Interviewer: The target is a bacterial PadR-type transcription regulator: MTQSISDLEVLALAALLRLGEDAYGIAIRDDIAARTGRDVSIGSLYKALQRLEDRGLVDAWIGEPTSVRGGRAKKHFRVLPAGKEALEASLRSLQNMVDGLGLDWKAS

The starting binder is a nanobody: EVQLLESGGGEVQPGGSLRLSCAASGFTVSDYVMHWYRQAPGKQREWVSTIDTRGDTFFAESVKGRFTISRDNAKNTLYLQMSSLRAEDTAVYYCARRDKRGPSTFVWGQGTLVTVKP

Modelled complex:
């Protein structure tokens, strides 16, 4: 059985876990940019989020409109338990692959 | 009309095995992400396992290596194969499908009781 998820899907899941319930696309993109320096297009991010939803790794719904006059409902996301497991599995796989290589990336 | 009907629960000794079934009607099981949850007395419902439309499977850490999830498309039925059962696995087990009417809203079955005797 295969449980792989893409790099962008890993970042999206991590951002969702940090942001908590009711995260939405712009907030997720901004978190990824702040943490990694990657400027991901909103379209690519929504495609990744859709793949995660299709696999039952995140949940999505249309939230209440914002408080601004004429505000539009936003699509919100949250990580489901299978999504947290998939993220953890991906990180463990990466850790196993790099173990013993003498890499030094924790100096920042 | 979407319905889920669990069966296969019962009493079992520690270390034993059971297979739970979830017969679905009103939709095709293989078209949806399907889940198993459980609820022990006095506790909140907790996630157990998920199978996605591609057949990839996910498990809670507490059941990894002991439970498997599968489906039989000809019978439109979801399964949870449980082995190496422990007292902590005693719970009512529910199958679930996502219902898009709101956040974390699922269609649930009625549940089937699994009791692992001391």
């Amino acid at each position: 059985m295969t449980q792989s998820i893409s790099d962008l899907e890993v970042l999206a899941l991590a951002a969702l876990l940090r942001l908590g319930e009711d995260a939405y696309g712009i907030a997720i993109r901004d978190d990824i940019a702040a943490r990694t320096g990657r400027d991901v297009s909103i379209g690519s991010l929504y495609k990744a989020l859709q793949r995660l939803e299709d696999r039952g790794l995140v949940d999505a719904w249309i939230g209440e409109p914002t408080s601004v006059r004429g505000g539009r409902a936003k699509k919100h996301f949250r990580v489901l338990p299978a999504g947290k497991e998939a993220l953890e599995a991906s990180l463990r796989s990466l850790q196993n692959m790099v173990d013993g290589l003498g890499l030094d990336w924790k100096a920042s | 009309e979407v319905q889920l009907l669990e069966s296969g629960g019962g009493e079992v000794q520690p270390g034993g095995s059971l297979r739970l079934s979830c017969a679905a009607s009103g939709f095709t099981v293989s078209d949806y992400v399907m889940h198993w949850y459980r609820q022990a007395p006095g506790k909140q419902r907790e996630w157990v396992s998920t199978i996605d439309t591609r057949g990839d499977t996910f498990f809670a850490e507490s059941v990894k290596g002991r439970f498997t999830i599968s489906r039989d498309n000809a019978k439109n039925t979801l399964y949870l194969q449980m082995s190496s059962l422990r007292a902590e696995d005693t719970a009512v087990y529910y199958c679930a499908r996502r219902d898009k009417r709101g956040p974390s809203t699922f269609v649930w079955g009625q549940g089937t009781l699994v009791t692992v005797k001391p």

Where do they meet?

Designer: The binder's CDR2 and nearby framework face target R55 and the helix around A82 and E85. CDR1 sits at target R55 and G56, while CDR3 reaches the strands carrying target D59, W61 and R78. Numbering is sequential along each chain. Every structure and effect here comes from computational prediction, not measurement.

Interviewer: Taking the start as the reference, how would V33→L in CDR1 change the interaction?

Designer: It is predicted to weaken it greatly. Valine rests against target R55 and G56, whereas the leucine mutant cannot be placed reliably. The space beside the glycine may be too tight for a longer side chain.

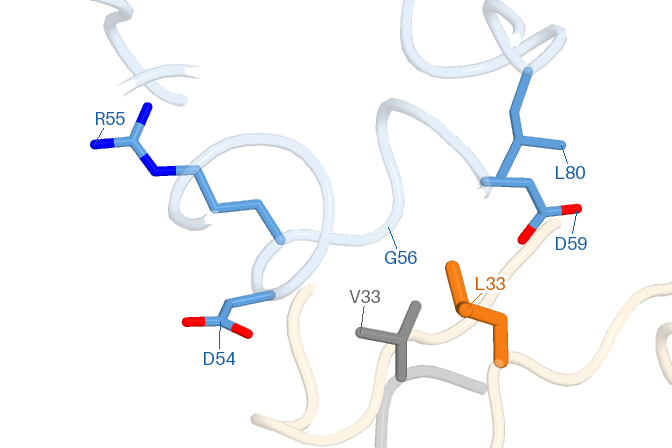
V33→L near target R55 and G56, with the old side chain gray, the new one orange and target residues blue. Dashes in these pictures mark polar contacts in a single prediction; a bond that most other predictions lack is treated as absent in the text.

Interviewer: Does F59→Y in CDR2 improve the fit?

Designer: No, predicted binding is about the same. Either ring only grazes target E85, so the added hydroxyl seems to have little to do. The reference keeps F59.

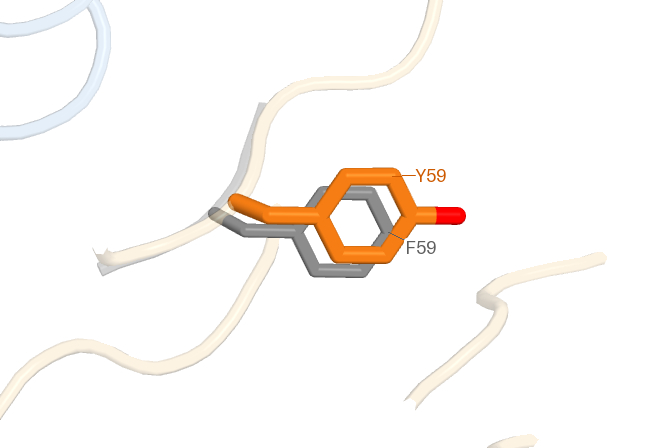
F59→Y, with no target residue close enough to draw.

Interviewer: Is the CDR2 mutant D56→Q a poorer binder than the reference?

Designer: Yes, far poorer in the prediction. Aspartate forms a salt bridge with target R55, and with glutamine no dependable binding arrangement emerges. Removing a negative charge beside that arginine is a plausible cause.

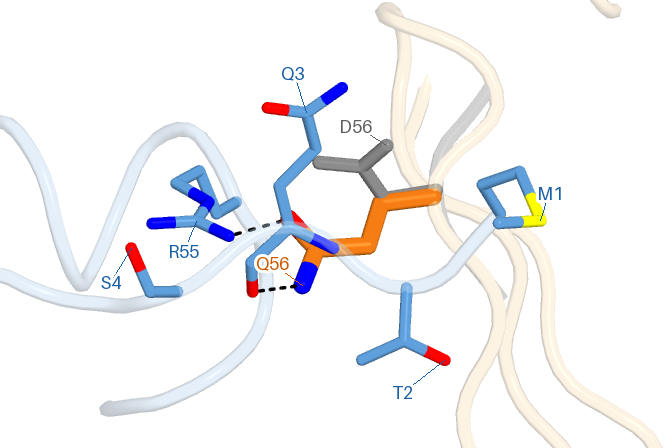
D56→Q near target T2, Q3 and R55.

Interviewer: What would S104→T in CDR3 do to the interaction?

Designer: It likely wouldn't change it, so serine stays. Serine hydrogen-bonds to target R78 and, through its backbone, to target D59. Threonine leans against R78 instead, apparently an even trade.

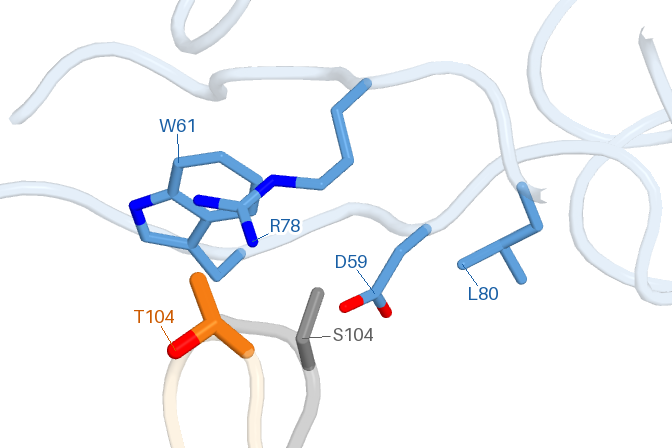
S104→T near target D59 and R78.

Interviewer: Do F59→V and S104→Q together improve complementarity?

Designer: No, modelled binding is essentially unchanged, and neither is kept. Valine brushes target E85 as phenylalanine does, while glutamine exchanges serine's hydrogen bonds for packing against target R78. Binder K64 also loses its salt bridge to E85, with no evident net cost.

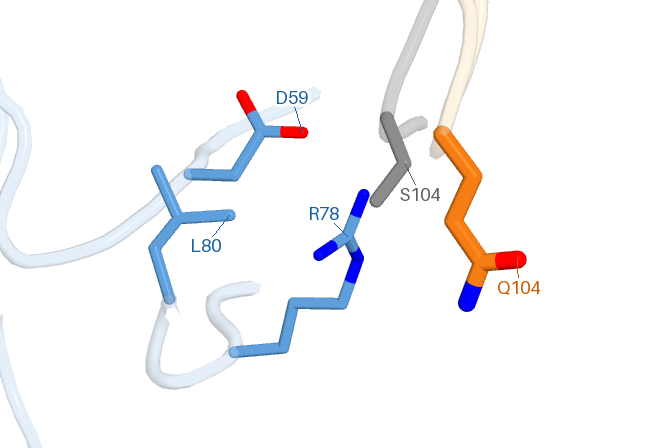
S104→Q near target D59, R78 and L80.

Interviewer: Is a mutant with F59→Y and, in CDR3, P103→G a poorer binder?

Designer: Yes, it is predicted to be poorer. Proline lies against target W61 in the reference, but the mutant's placement is uncertain. Since F59→Y alone is neutral, glycine is the likelier cause: it removes a ring that suits tryptophan's flat face and may loosen the loop.

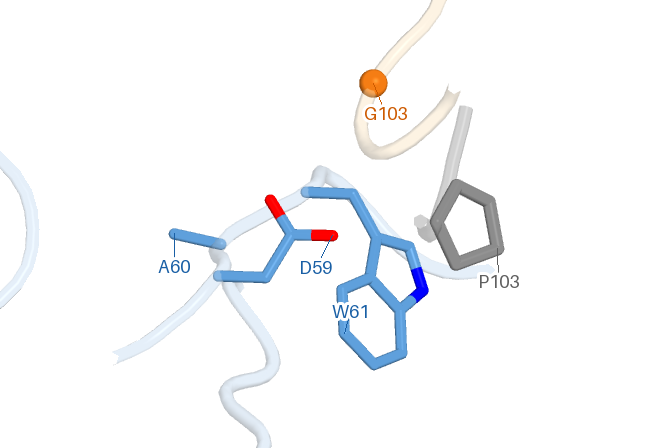
P103→G near target W61, with the mutant laid onto the reference's pose.

Interviewer: How would F58→R in CDR2 affect the interaction?

Designer: It is expected to strengthen it, and this mutant becomes the reference. Phenylalanine packs against target L57, A82 and A86. Arginine keeps A86, touches target T2, hydrogen-bonds to the backbone of target Q3 and forms a salt bridge with target E85. Binder T57 adds a backbone hydrogen bond to T2. These gains apparently outweigh bringing a positive charge near target R55, which loses its salt bridges to binder D52 and D56.

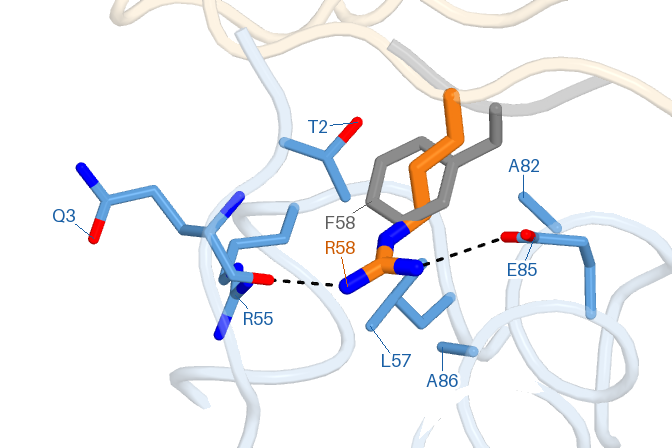
F58→R among target T2, Q3, R55, E85 and A86.

Interviewer: Does R58→Y make a better match to that surface?

Designer: No, computed binding worsens. Tyrosine hydrogen-bonds to target R55 and contacts target L57 and A82, and the salt bridges from binder D52 and D56 return. But arginine's links to target Q3 and E85 disappear, as does binder T57's bond to target T2, and binder E61 sits near the like-charged E85. Arginine's network seems the more valuable.

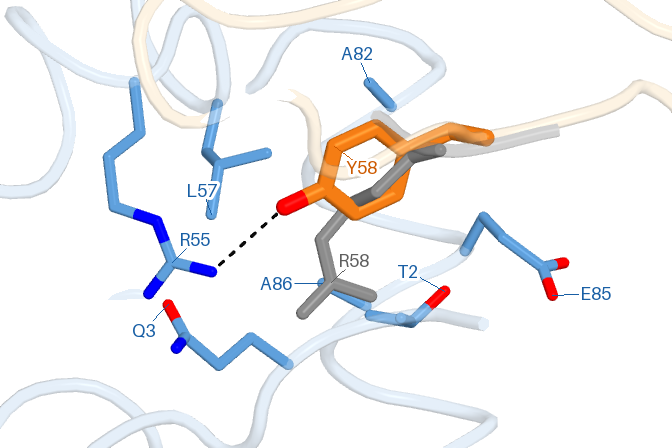
R58→Y among target R55, L57, A82 and E85.

Interviewer: Does combining R54→Q in CDR2 with S104→Y give a poorer binder?

Designer: No, a better one by prediction, and both replacements enter the reference. Neither residue at binder position 54 holds a lasting contact. Tyrosine trades serine's hydrogen bond to target R78 for packing against target D59 and R78, while binder D56 gains hydrogen bonds to the backbone of target T2 and Q3. The broad ring may cover the strands better, and less positive charge near target R55 may help, but the two effects cannot be separated.

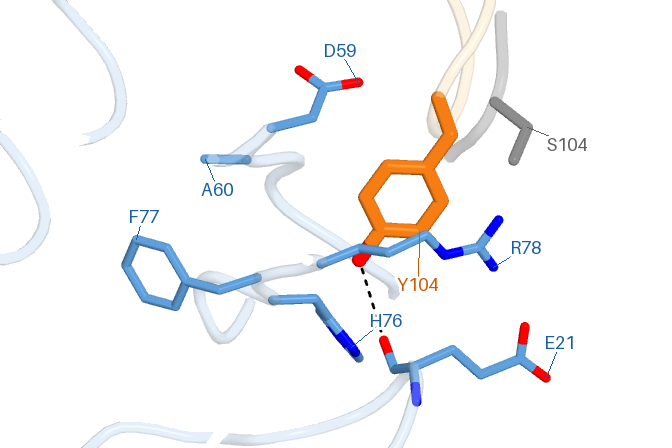
S104→Y near target D59, A60 and R78.

Interviewer: How would P103→M change the interaction?

Designer: It would weaken it sharply, according to the prediction. Proline sits against target W61, and with methionine the complex has no trustworthy arrangement. As methionine is also nonpolar, proline's shape and rigidity probably matter here.

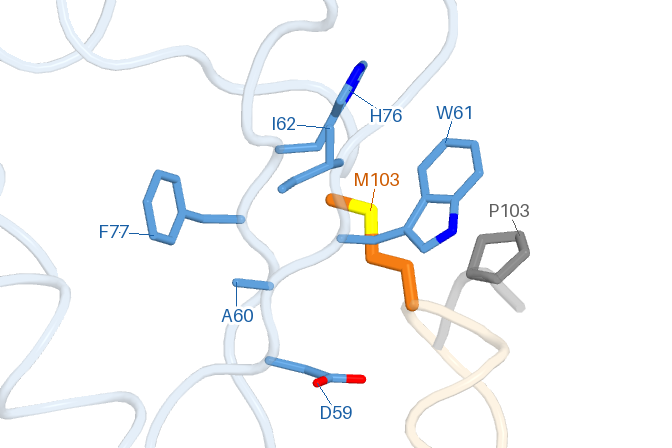
P103→M near target W61 and I62, with the mutant laid onto the reference's pose.

Interviewer: Does T105→H in CDR3 improve complementarity?

Designer: No, predicted binding worsens. Neither residue steadily touches the target, so the effect looks indirect. Binder K100 loses a salt bridge to target E53, and binder Y104 comes away from target D59, although binder T50 gains contact with target A82. Histidine may shift the loop.

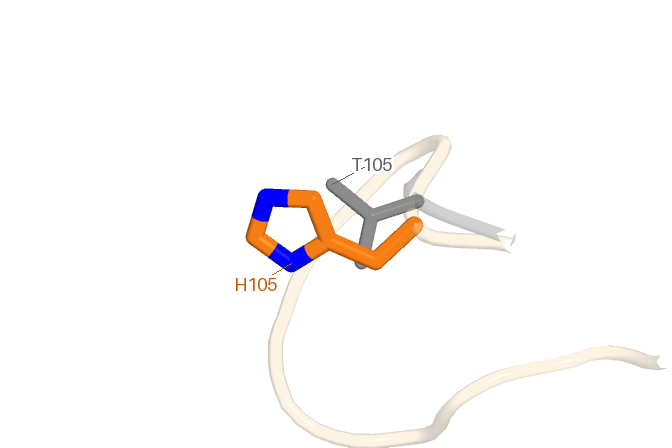
T105→H, with no target residue near enough to be shown.

Interviewer: Is the V33→T mutant a weaker binder than the reference?

Designer: Yes, it is modelled as far weaker. Valine contacts target G56, while the threonine mutant finds no convincing position. The side chains are similar in size, which suggests that this spot tolerates a hydroxyl poorly in place of a methyl.

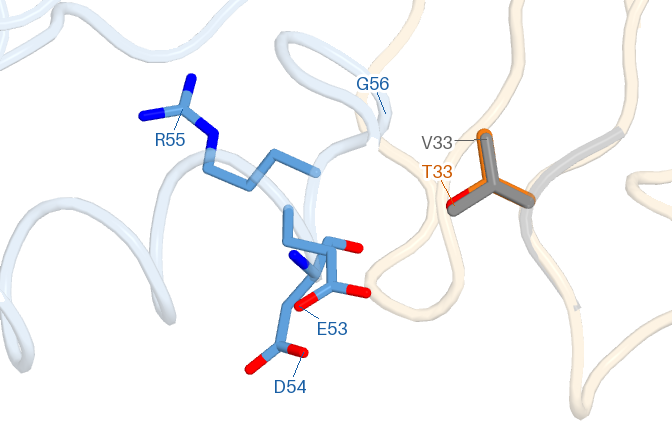
V33→T near target R55 and G56, with the mutant overlaid on the reference's pose.

Interviewer: What would R58→K do to the interaction?

Designer: It is predicted to weaken it severely. Arginine spans target Q3 and E85 while touching T2 and A86; the lysine mutant cannot be positioned with confidence. Positive charge alone seems insufficient, perhaps because arginine's flat guanidinium group offers hydrogen bonds across a wider span.

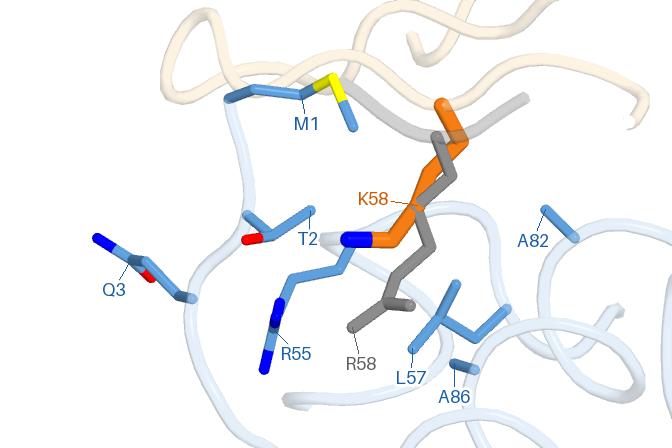
R58→K among target T2, Q3, R55 and A86.

Interviewer: Do D56→P and the CDR3 replacement F106→A improve the fit?

Designer: No, computed binding is much worse. Proline still touches target Q3 but gives up aspartate's hydrogen bonds to the target's N-terminal backbone and its salt bridge to target R55. Alanine loses phenylalanine's contact with target L80, and binder R98 and Y104 lose links to target A60 and D59, respectively. Either replacement could be responsible, or both.

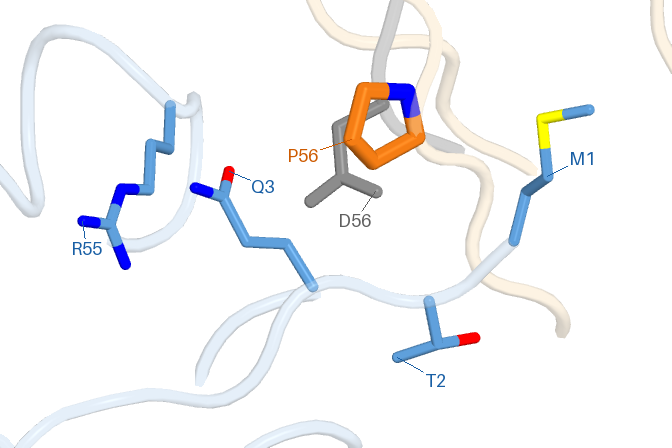
D56→P near target T2, Q3 and R55.

Interviewer: Is the F106→Y mutant a poorer binder?

Designer: No, it is predicted to bind better and becomes the reference. Where phenylalanine rests on target L80, tyrosine packs against target D59 and hydrogen-bonds to it. Binder R98 stops packing against D59 but keeps its salt bridge. A hydroxyl is a good donor for a carboxylate, which plausibly explains the gain.

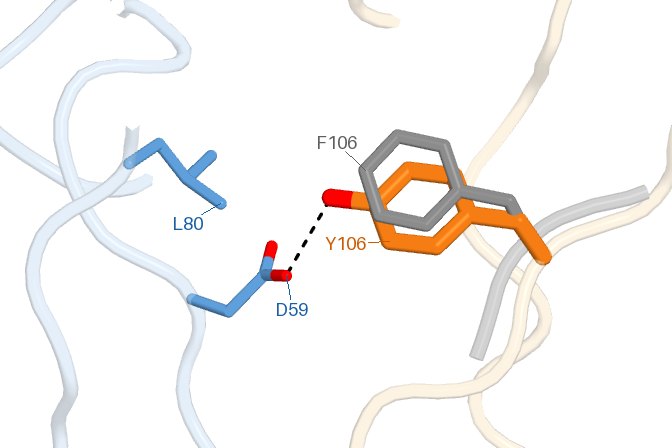
F106→Y near target D59 and L80.

Interviewer: How would T50→K and R58→H, both in CDR2, alter the interaction?

Designer: The expected result is a large weakening. In the reference, threonine skims target R55, G56 and A82, and arginine links target Q3 and E85. The mutant's own contacts are too uncertain to read. Lysine may crowd the interface near R55, and histidine is shorter than arginine and mostly neutral, but neither effect is isolated.

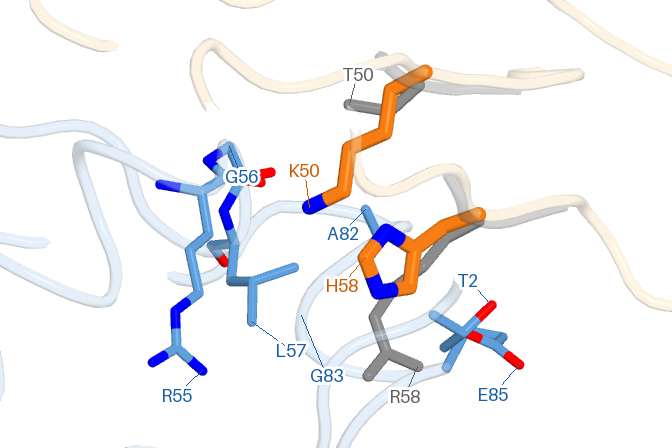
R58→H and T50→K near target R55, A82 and E85, with the mutant laid onto the reference's pose.

Interviewer: Does pairing R58→Y with R98→K in CDR3 improve complementarity?

Designer: No, predicted binding falls steeply. Tyrosine again hydrogen-bonds to target R55 and lies along the helix, without arginine's bond to target Q3 or salt bridge to E85. Lysine keeps the salt bridge to target D59 but drops the hydrogen bond to target A60's backbone. Binder K100 and Y104 also lose their links to target E53 and D22, respectively. R58→Y is unfavorable alone in an earlier reference, so lysine's share is unclear.

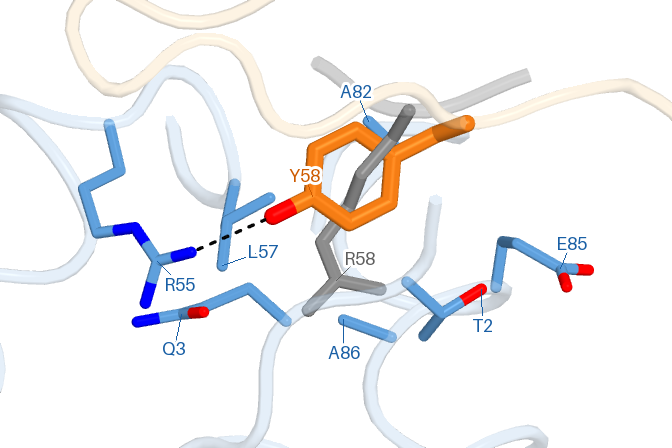
R58→Y among target R55, L57, A82, E85 and A86.

Interviewer: Which design ranks best overall?

Designer: The one carrying R54→Q, F58→R, S104→Y and F106→Y, with a confidently modelled interface and far better predicted binding than the start: EVQLLESGGGEVQPGGSLRLSCAASGFTVSDYVMHWYRQAPGKQREWVSTIDTQGDTRFAESVKGRFTISRDNAKNTLYLQMSSLRAEDTAVYYCARRDKRGPYTYVWGQGTLVTVKP

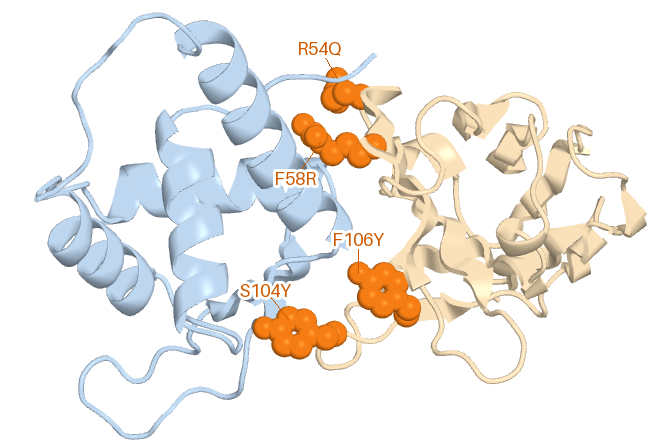
The final complex, with the target pale blue, the binder pale orange and side chains that differ from the start as orange spheres.

Interviewer: What does this target want from a binder?

Designer: In CDR2, the predictions favor arginine at 58, joining target Q3's backbone to E85, and aspartate at 56 beside the target's N-terminus. In CDR3, they favor proline at 103 against target W61 and tyrosine at 106 bonding to target D59. Tyrosine at 104, favored together with glutamine at 54, ends up covering target D22, D59, A60, W61 and R78. CDR1 position 33 does best with small, nonpolar valine against target G56.

Around these, the modelled binder lays W47 on target P81, A82 and E85, and its R98 and K100 pair with target D59 and E53, though no mutant isolates their contributions. Binder position 59 appears tolerant.

The predictions argue against enlarging position 33 or making it polar, removing the charge at 56, replacing proline at 103 or putting histidine at 105. At 58, neither an aromatic ring nor lysine's matching charge is expected to stand in for arginine.